Changing a nanobody against a pyridoxamine 5'-phosphate oxidase domain protein

The target is a pyridoxamine 5'-phosphate oxidase N-terminal domain-containing protein from Actinomycetota.

Target sequence: MMALDVDDLSDEVLEFLRERHLATLTTLRTDGSPHVVAVGFSYDPDAKVARVITWATSQKAVNAGRMAAAGQRAAVSQVDGGRWLTLEGRVRLVTDPEQVRPGIEGYARRYREPKERDDRAVVEIDVDKILGRG

Starting nanobody, numbered sequentially along the chain: QVQLVESGGALVQPGGSLRLSCAASGFTEDIPLIRWYRQAPGKEREWVAGIIIVAGLTKYEDSVKGRFTISRDDARNTVYLQMNSLKPEDTAVYYCAKGENLTDTSNNAYWGQGTQVTVSS

Predicted starting complex, target first:
Amino acid sequence: MMALDVDDLSDEVLEFLRERHLATLTTLRTDGSPHVVAVGFSYDPDAKVARVITWATSQKAVNAGRMAAAGQRAAVSQVDGGRWLTLEGRVRLVTDPEQVRPGIEGYARRYREPKERDDRAVVEIDVDKILGRG
Amino acid sequence: QVQLVESGGALVQPGGSLRLSCAASGFTEDIPLIRWYRQAPGKEREWVAGIIIVAGLTKYEDSVKGRFTISRDDARNTVYLQMNSLKPEDTAVYYCAKGENLTDTSNNAYWGQGTQVTVSS
């Protein structure tokens, strides 16, 4: 099972995405090499957006902003034994307080209340491809 | 060789405008944050404005809000400081610097050489 239907995810996949699992986010450096770091994320299956909260000068945020301008894609992946999911799509960076709020709320629901930051940013992936098995 | 080079400083009359440039060269990685500072004769260097490059998020010192605007040109790897309604109190050497944190205005990794702005009739 490689590609899932993003418009019709099973209850098992949706539950796996709600369970507390850390993940990796892959973005690209300026030289095209991968930047892979541990993250928490939330997925909104109605909007089809994966959200990684961060701060605006972090390397993942800087990468995402540059990549968005170039129309490039990022991925977030979680693994738990034989279960794994990779969510892929075009990336963007949001910093406006109203636009970051869904990411903050999603993080709080899945993990814990995040610390407040005046430099909050959210890496968003418009997910059009999900690989794996729940 | 990493460099930040300021330009555009000049002598202007009160009420006038200038645009300063901060051109970055030699950087192989993205610059996340550029700050502008100024230092008047006999005074300590003070923070003026900052921009988080990828987000376009800007902040300004209270005395310049509404008069100064920071912007960027990614194609030229350059940050600008548009200064309008200039006052004699704005007379200073203006510096740009690469910062790491928008809220910690004292922590900068690289500084430019400065450009002189003089506001006088």

All structures and outcomes here are computed predictions, and none has been tested experimentally.

1. P32V+E100R+N101T+N108P scores below the starting design, which remains the incumbent. The changes remove a proline from the binder's CDR1 and, in CDR3, reverse a charge, exchange an amide for a hydroxyl and add a proline. Neither design is placed on the target with confidence, so contacts cannot explain the difference.

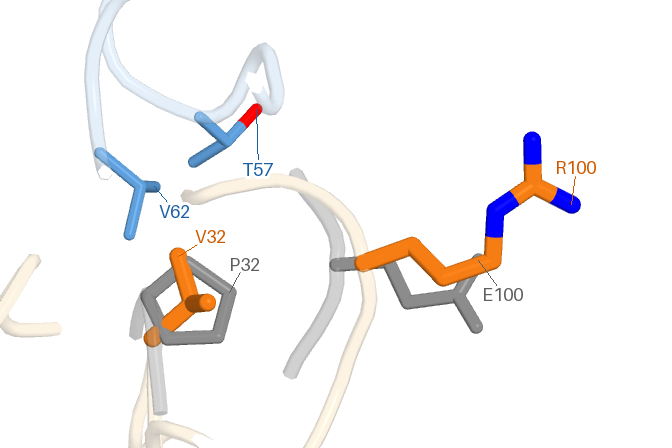
Binder changes P32V and E100R near target T57 and V62, with old side chains in gray, new ones in orange and target residues in blue. The close-ups each come from a single predicted structure, whose polar contacts are dashed; a bond that most other predictions lack is treated as absent in the text.

2. L102V+T103D+D104K+T105P is favored by the calculation and becomes the incumbent. With this stretch of CDR3 rewritten, the binder takes up a defined position on the target. Its D103 forms a salt bridge with target R117, although it also lies near the like charge of target D119. Binder V102 grazes target T57, while K104 and P105 make no consistent contact. The new charge pair may help, as may stiffening of the loop by proline, but the four changes share the credit.

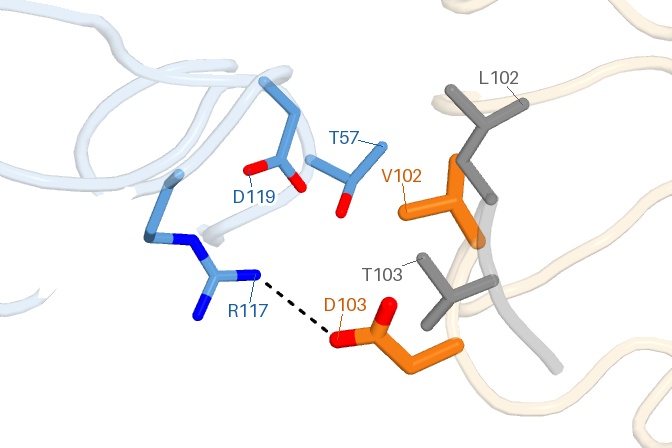
Binder T103D and L102V with target T57, R117 and D119, the old binder laid onto the new pose.

3. D30S, in CDR1, scores far below the incumbent. Binder D30 rests against V62 and R66 on a target helix and forms a salt bridge with that arginine. Serine is shorter and uncharged, and with it the binder no longer docks reliably. This suggests that the charge pair anchors CDR1, and D30 stays.

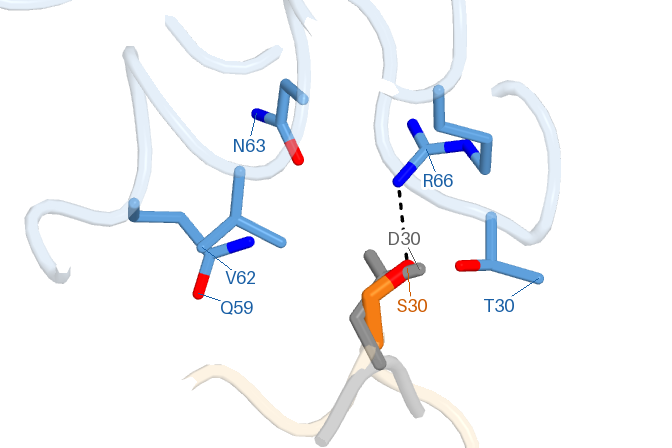
Binder D30S with target T30, Q59, V62, N63 and R66.

4. A109D, in CDR3, scores above the incumbent and is carried forward. Neither alanine nor aspartate keeps contact with the target here, and the differences appear earlier in the loop. Binder D103 gains a hydrogen bond from its backbone to target T57 and settles against target S58, while binder K104 approaches the like charge of target R117. The benefit is probably indirect, perhaps through the way CDR3 sits.

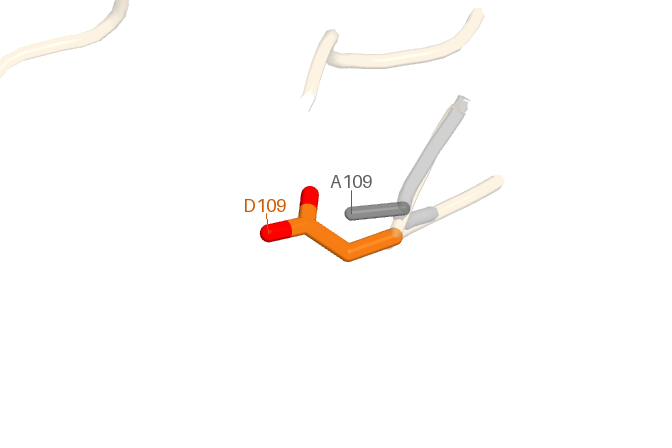
Binder A109D, with no target residue close enough to be drawn.

5. N108Y is strongly disfavored by the calculation and is dropped. This CDR3 position has no lasting target contact before or after the change. Even so, binder V54 loses its packing against target A56, and the backbone of binder D103 loses hydrogen bonds to target W55 and T57. A bulky ring may disturb the loop enough to shift the interface from a distance.

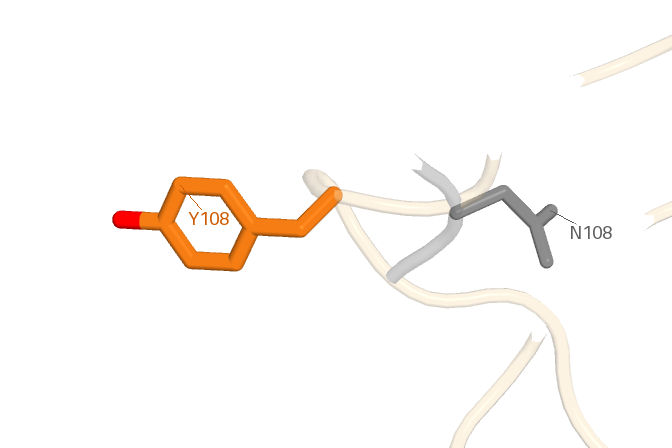
Binder N108Y, with no target residue within drawing range.

6. T28V+N101L+D103W+P105L scores far below the incumbent. In the incumbent, the T28 backbone hydrogen-bonds to target T30, P105 lies against target T57, and N101 has no regular partner. Binder D103, no longer paired with R117, packs against target W55 and S58 and makes hydrogen bonds with W55, T57 and the backbone of Q59. The more hydrophobic variant has no dependable placement. Tryptophan may fit poorly into that polar network, though any of the four changes could contribute.

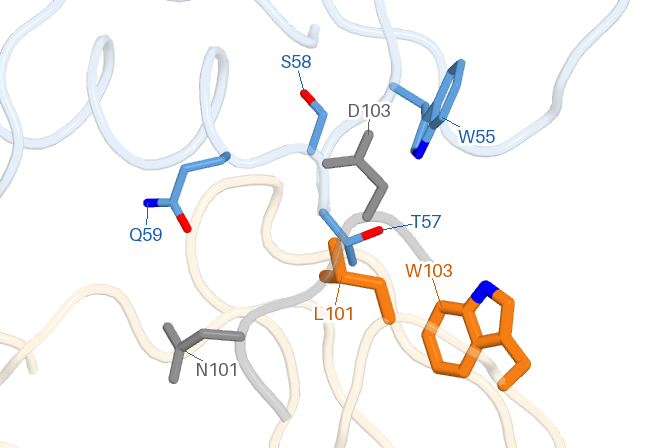
Binder D103W and N101L with target W55, T57, S58 and Q59, the variant laid onto the earlier design's pose.

7. D30Y is heavily disfavored. The aspartate's contacts with target V62 and R66 give way to a complex that cannot be modelled with confidence. Tyrosine offers plenty of surface for packing but, like serine, no negative charge. With a small and a large neutral residue both faring badly, loss of the salt bridge is the simplest inference.

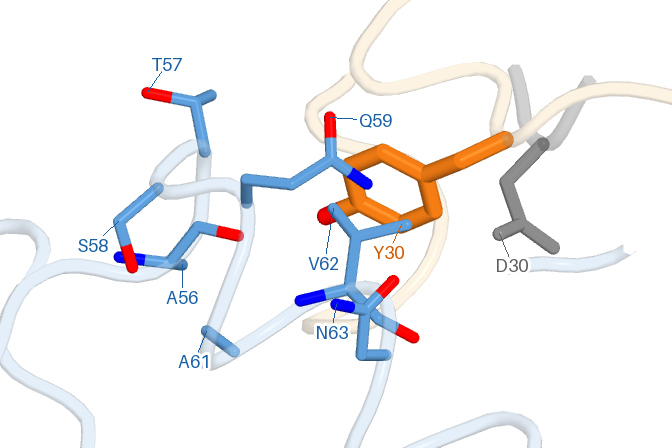
Binder D30Y near target T57, Q59, V62 and N63, the variant laid onto the earlier design's pose.

8. T28N+E29T+A55K+P105S also scores far below the incumbent. Before the changes, binder T28 and E29 meet target T30, through a backbone hydrogen bond and a light touch respectively. Binder A55, in CDR2, sits against target T95, and P105 against target T57. Afterwards the binder's position is uncertain. Lysine may be too long for the alanine's place, and serine may loosen CDR3, but this round cannot separate the effects.

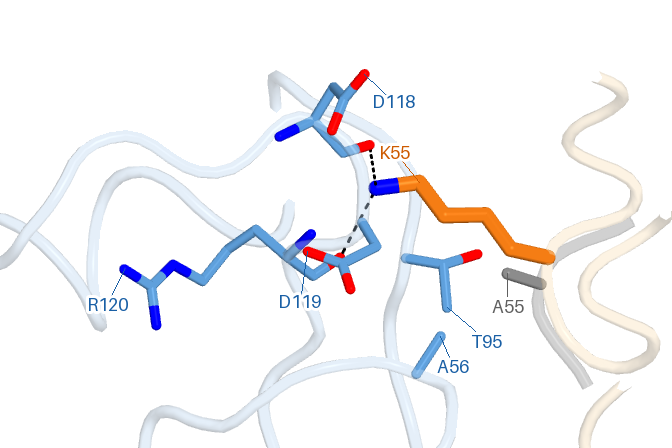
Binder A55K with target A56, T95, D118, D119 and R120.

9. V54P, in CDR2, is disfavored by a wide margin. Binder V54 nestles among target A56, V62 and L93, a small hydrophobic patch well suited to a branched aliphatic side chain. The proline variant finds no convincing fit. Proline is also nonpolar, but it has a different shape, restricts the backbone and lacks an amide hydrogen, so it may spoil both the packing and the loop's conformation.

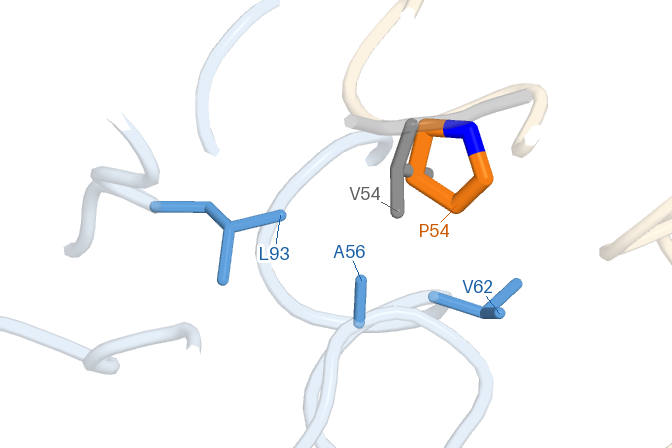
Binder V54P with target A56, V62 and L93.

10. With I52N, the design scores far below the incumbent. Binder I52, also in CDR2, covers target A56 and T57, both of which offer a methyl group. Asparagine puts a polar amide there, and the docking becomes unreliable. Together with round 9, this suggests that CDR2 supplies nonpolar packing around target A56. The round 4 design remains the incumbent.

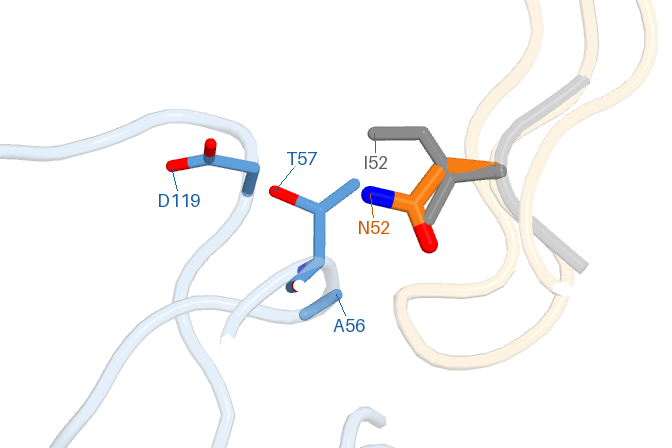
Binder I52N with target A56, T57 and D119, the variant laid onto the earlier design's pose.

11. P32A, in CDR1, is strongly favored by the calculation and gives a new incumbent. Proline only brushes target T57, whereas alanine packs against it. Elsewhere, binder L57 gains contact with target D118, and binder N101 now lies against target Q59 and hydrogen-bonds to it. Binder D103 gives up its backbone hydrogen bond to target W55 and its contact with S58. A smaller, less constrained residue plausibly lets all three loops settle more closely.

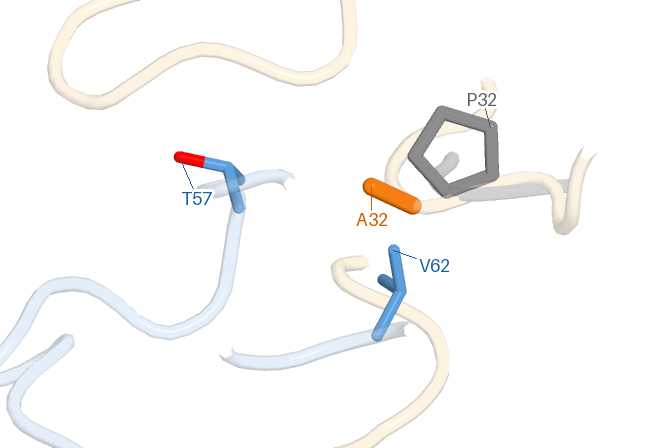
Binder P32A with target T57 and V62.

12. N101Y scores far below this new incumbent. Binder N101 packs and hydrogen-bonds with target Q59, a natural match because amides can both donate and accept hydrogen bonds. With tyrosine, no trustworthy arrangement of the two proteins emerges. The ring is probably too large and holds its polar group too far out to replace the asparagine.

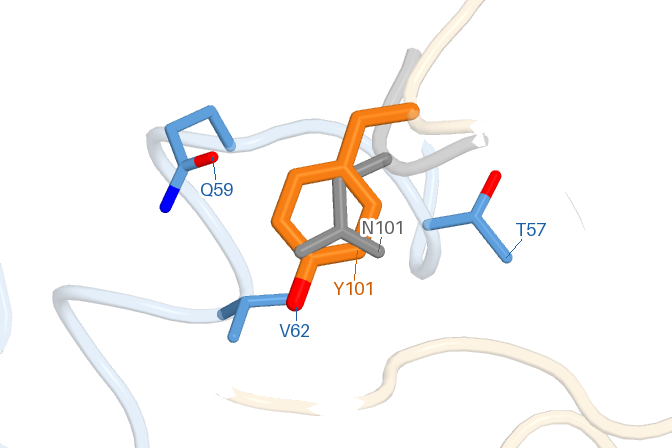
Binder N101Y with target T57, Q59 and V62.

13. D30G+V102I+D103Y+P105V is strongly disfavored. In the incumbent, D30 pairs with target R66, the backbones of V102 and D103 hydrogen-bond to target T57, and P105 rests on that same threonine. Binder D103 also packs and hydrogen-bonds with target W55. The variant cannot be placed confidently. Given rounds 3 and 7, losing D30 could be enough, so little can be concluded about the individual CDR3 changes.

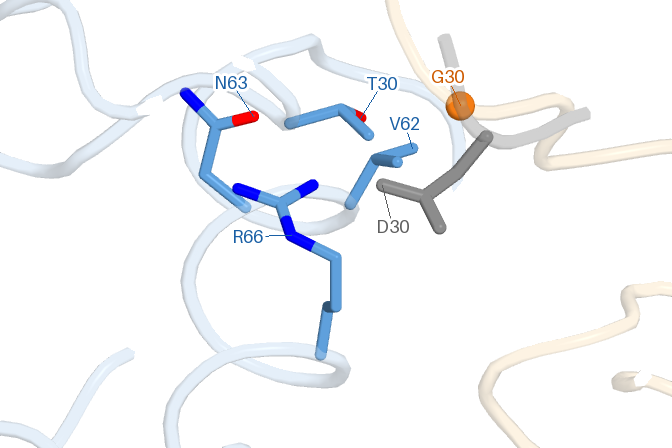
Binder D30G with target T30, V62, N63 and R66.

14. D30G+V102I+D103V+K104D scores far below the incumbent as well. Binder K104 lies against target W55 and near the positive R117, so an aspartate there could in principle relieve repulsion. However, the set also removes the salt bridge to target R66 and the side chain that hydrogen-bonds to target W55, and the binder loses its defined position. Any benefit of the charge reversal is hidden.

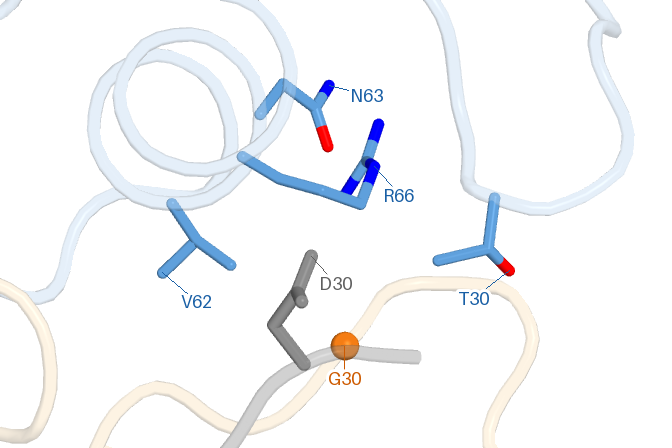
Target T30, V62, N63 and R66 around the binder change D30G.

15. For D30G+E100R+N101T+D109A, the result is a design heavily disfavored by the calculation. The set replaces the binder's partners for target R66 and Q59, reverses the charge of E100, which only skims target T57, and undoes round 4. No reliable complex is predicted. Several causes are possible, although every variant tried without D30 shares this outcome.

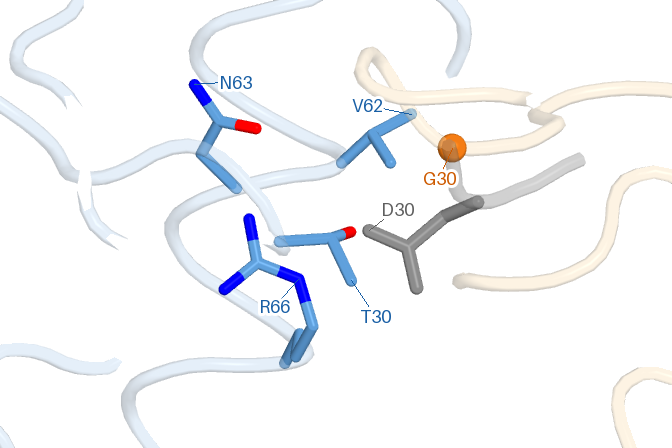
The binder's D30G change beside target T30, V62, N63 and R66.

16. E29D, in CDR1, scores far below the incumbent and is not kept. Binder E29 makes glancing contacts with target R29, T30, Q59 and N63, and the shorter aspartate keeps only those with T30 and Q59. Farther away, binder L57 loses its packing against target D118, and binder D103 loses its backbone hydrogen bond to target T57. The faint local contacts hardly explain so large an effect, but the distant losses suggest that the binder shifts as a whole.

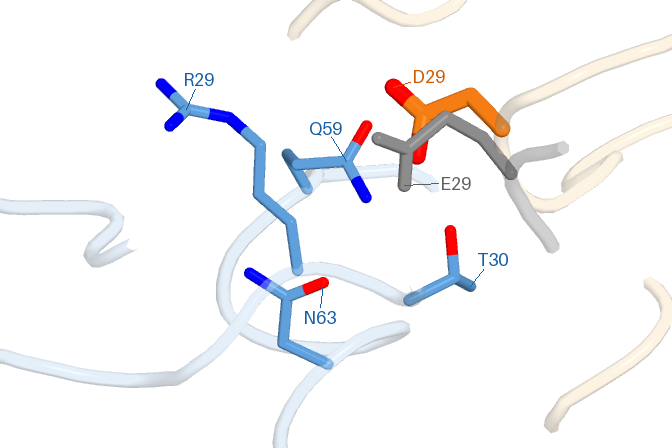
Binder E29D with target R29, T30, Q59 and N63.

The best design overall is the incumbent from round 11, which carries P32A+L102V+T103D+D104K+T105P+A109D. It scores far above the starting design, and its interface is predicted with confidence.

Final sequence: QVQLVESGGALVQPGGSLRLSCAASGFTEDIALIRWYRQAPGKEREWVAGIIIVAGLTKYEDSVKGRFTISRDDARNTVYLQMNSLKPEDTAVYYCAKGENVDKPSNNDYWGQGTQVTVSS

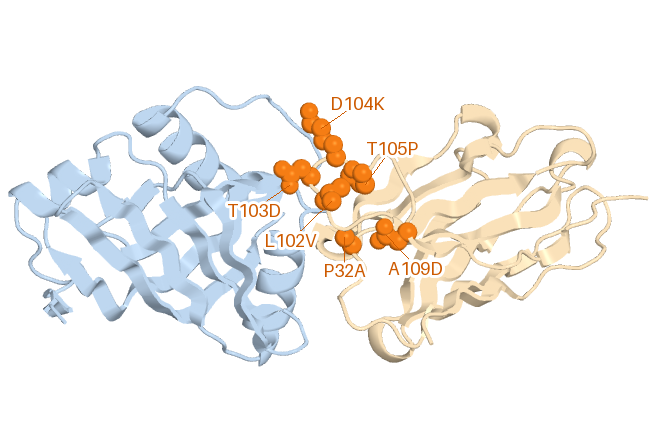
The whole final complex, with the target in pale blue, the binder in pale orange and side chains that differ from the start as orange spheres.

Against this target, the predictions favor a binder that gathers all three CDRs around target W55 to Q59, with a salt bridge on either side. In CDR1, they favor aspartate at 30, facing target R66, alanine over proline at 32, against target T57, and glutamate over aspartate at 29. In CDR2, they favor branched nonpolar side chains at 52 and 54, covering target A56, T57, V62 and L93. Binder A55 and L57 add packing, and binder K59 forms the second salt bridge, with target D118, though none of these three is tested alone.

In CDR3, the favored design has a compact amide at 101 for target Q59. Binder V102, D103, K104 and P105, supported only as a group, supply backbone hydrogen bonds and packing at target T57 and contacts with target W55. Positions off the interface matter too, with aspartate favored over alanine at 109 and asparagine over tyrosine at 108. The predictions argue against a neutral residue at binder position 30, a polar amide at 52, proline at 54 and tyrosine at 101, and, less certainly, against aromatic rings at 103.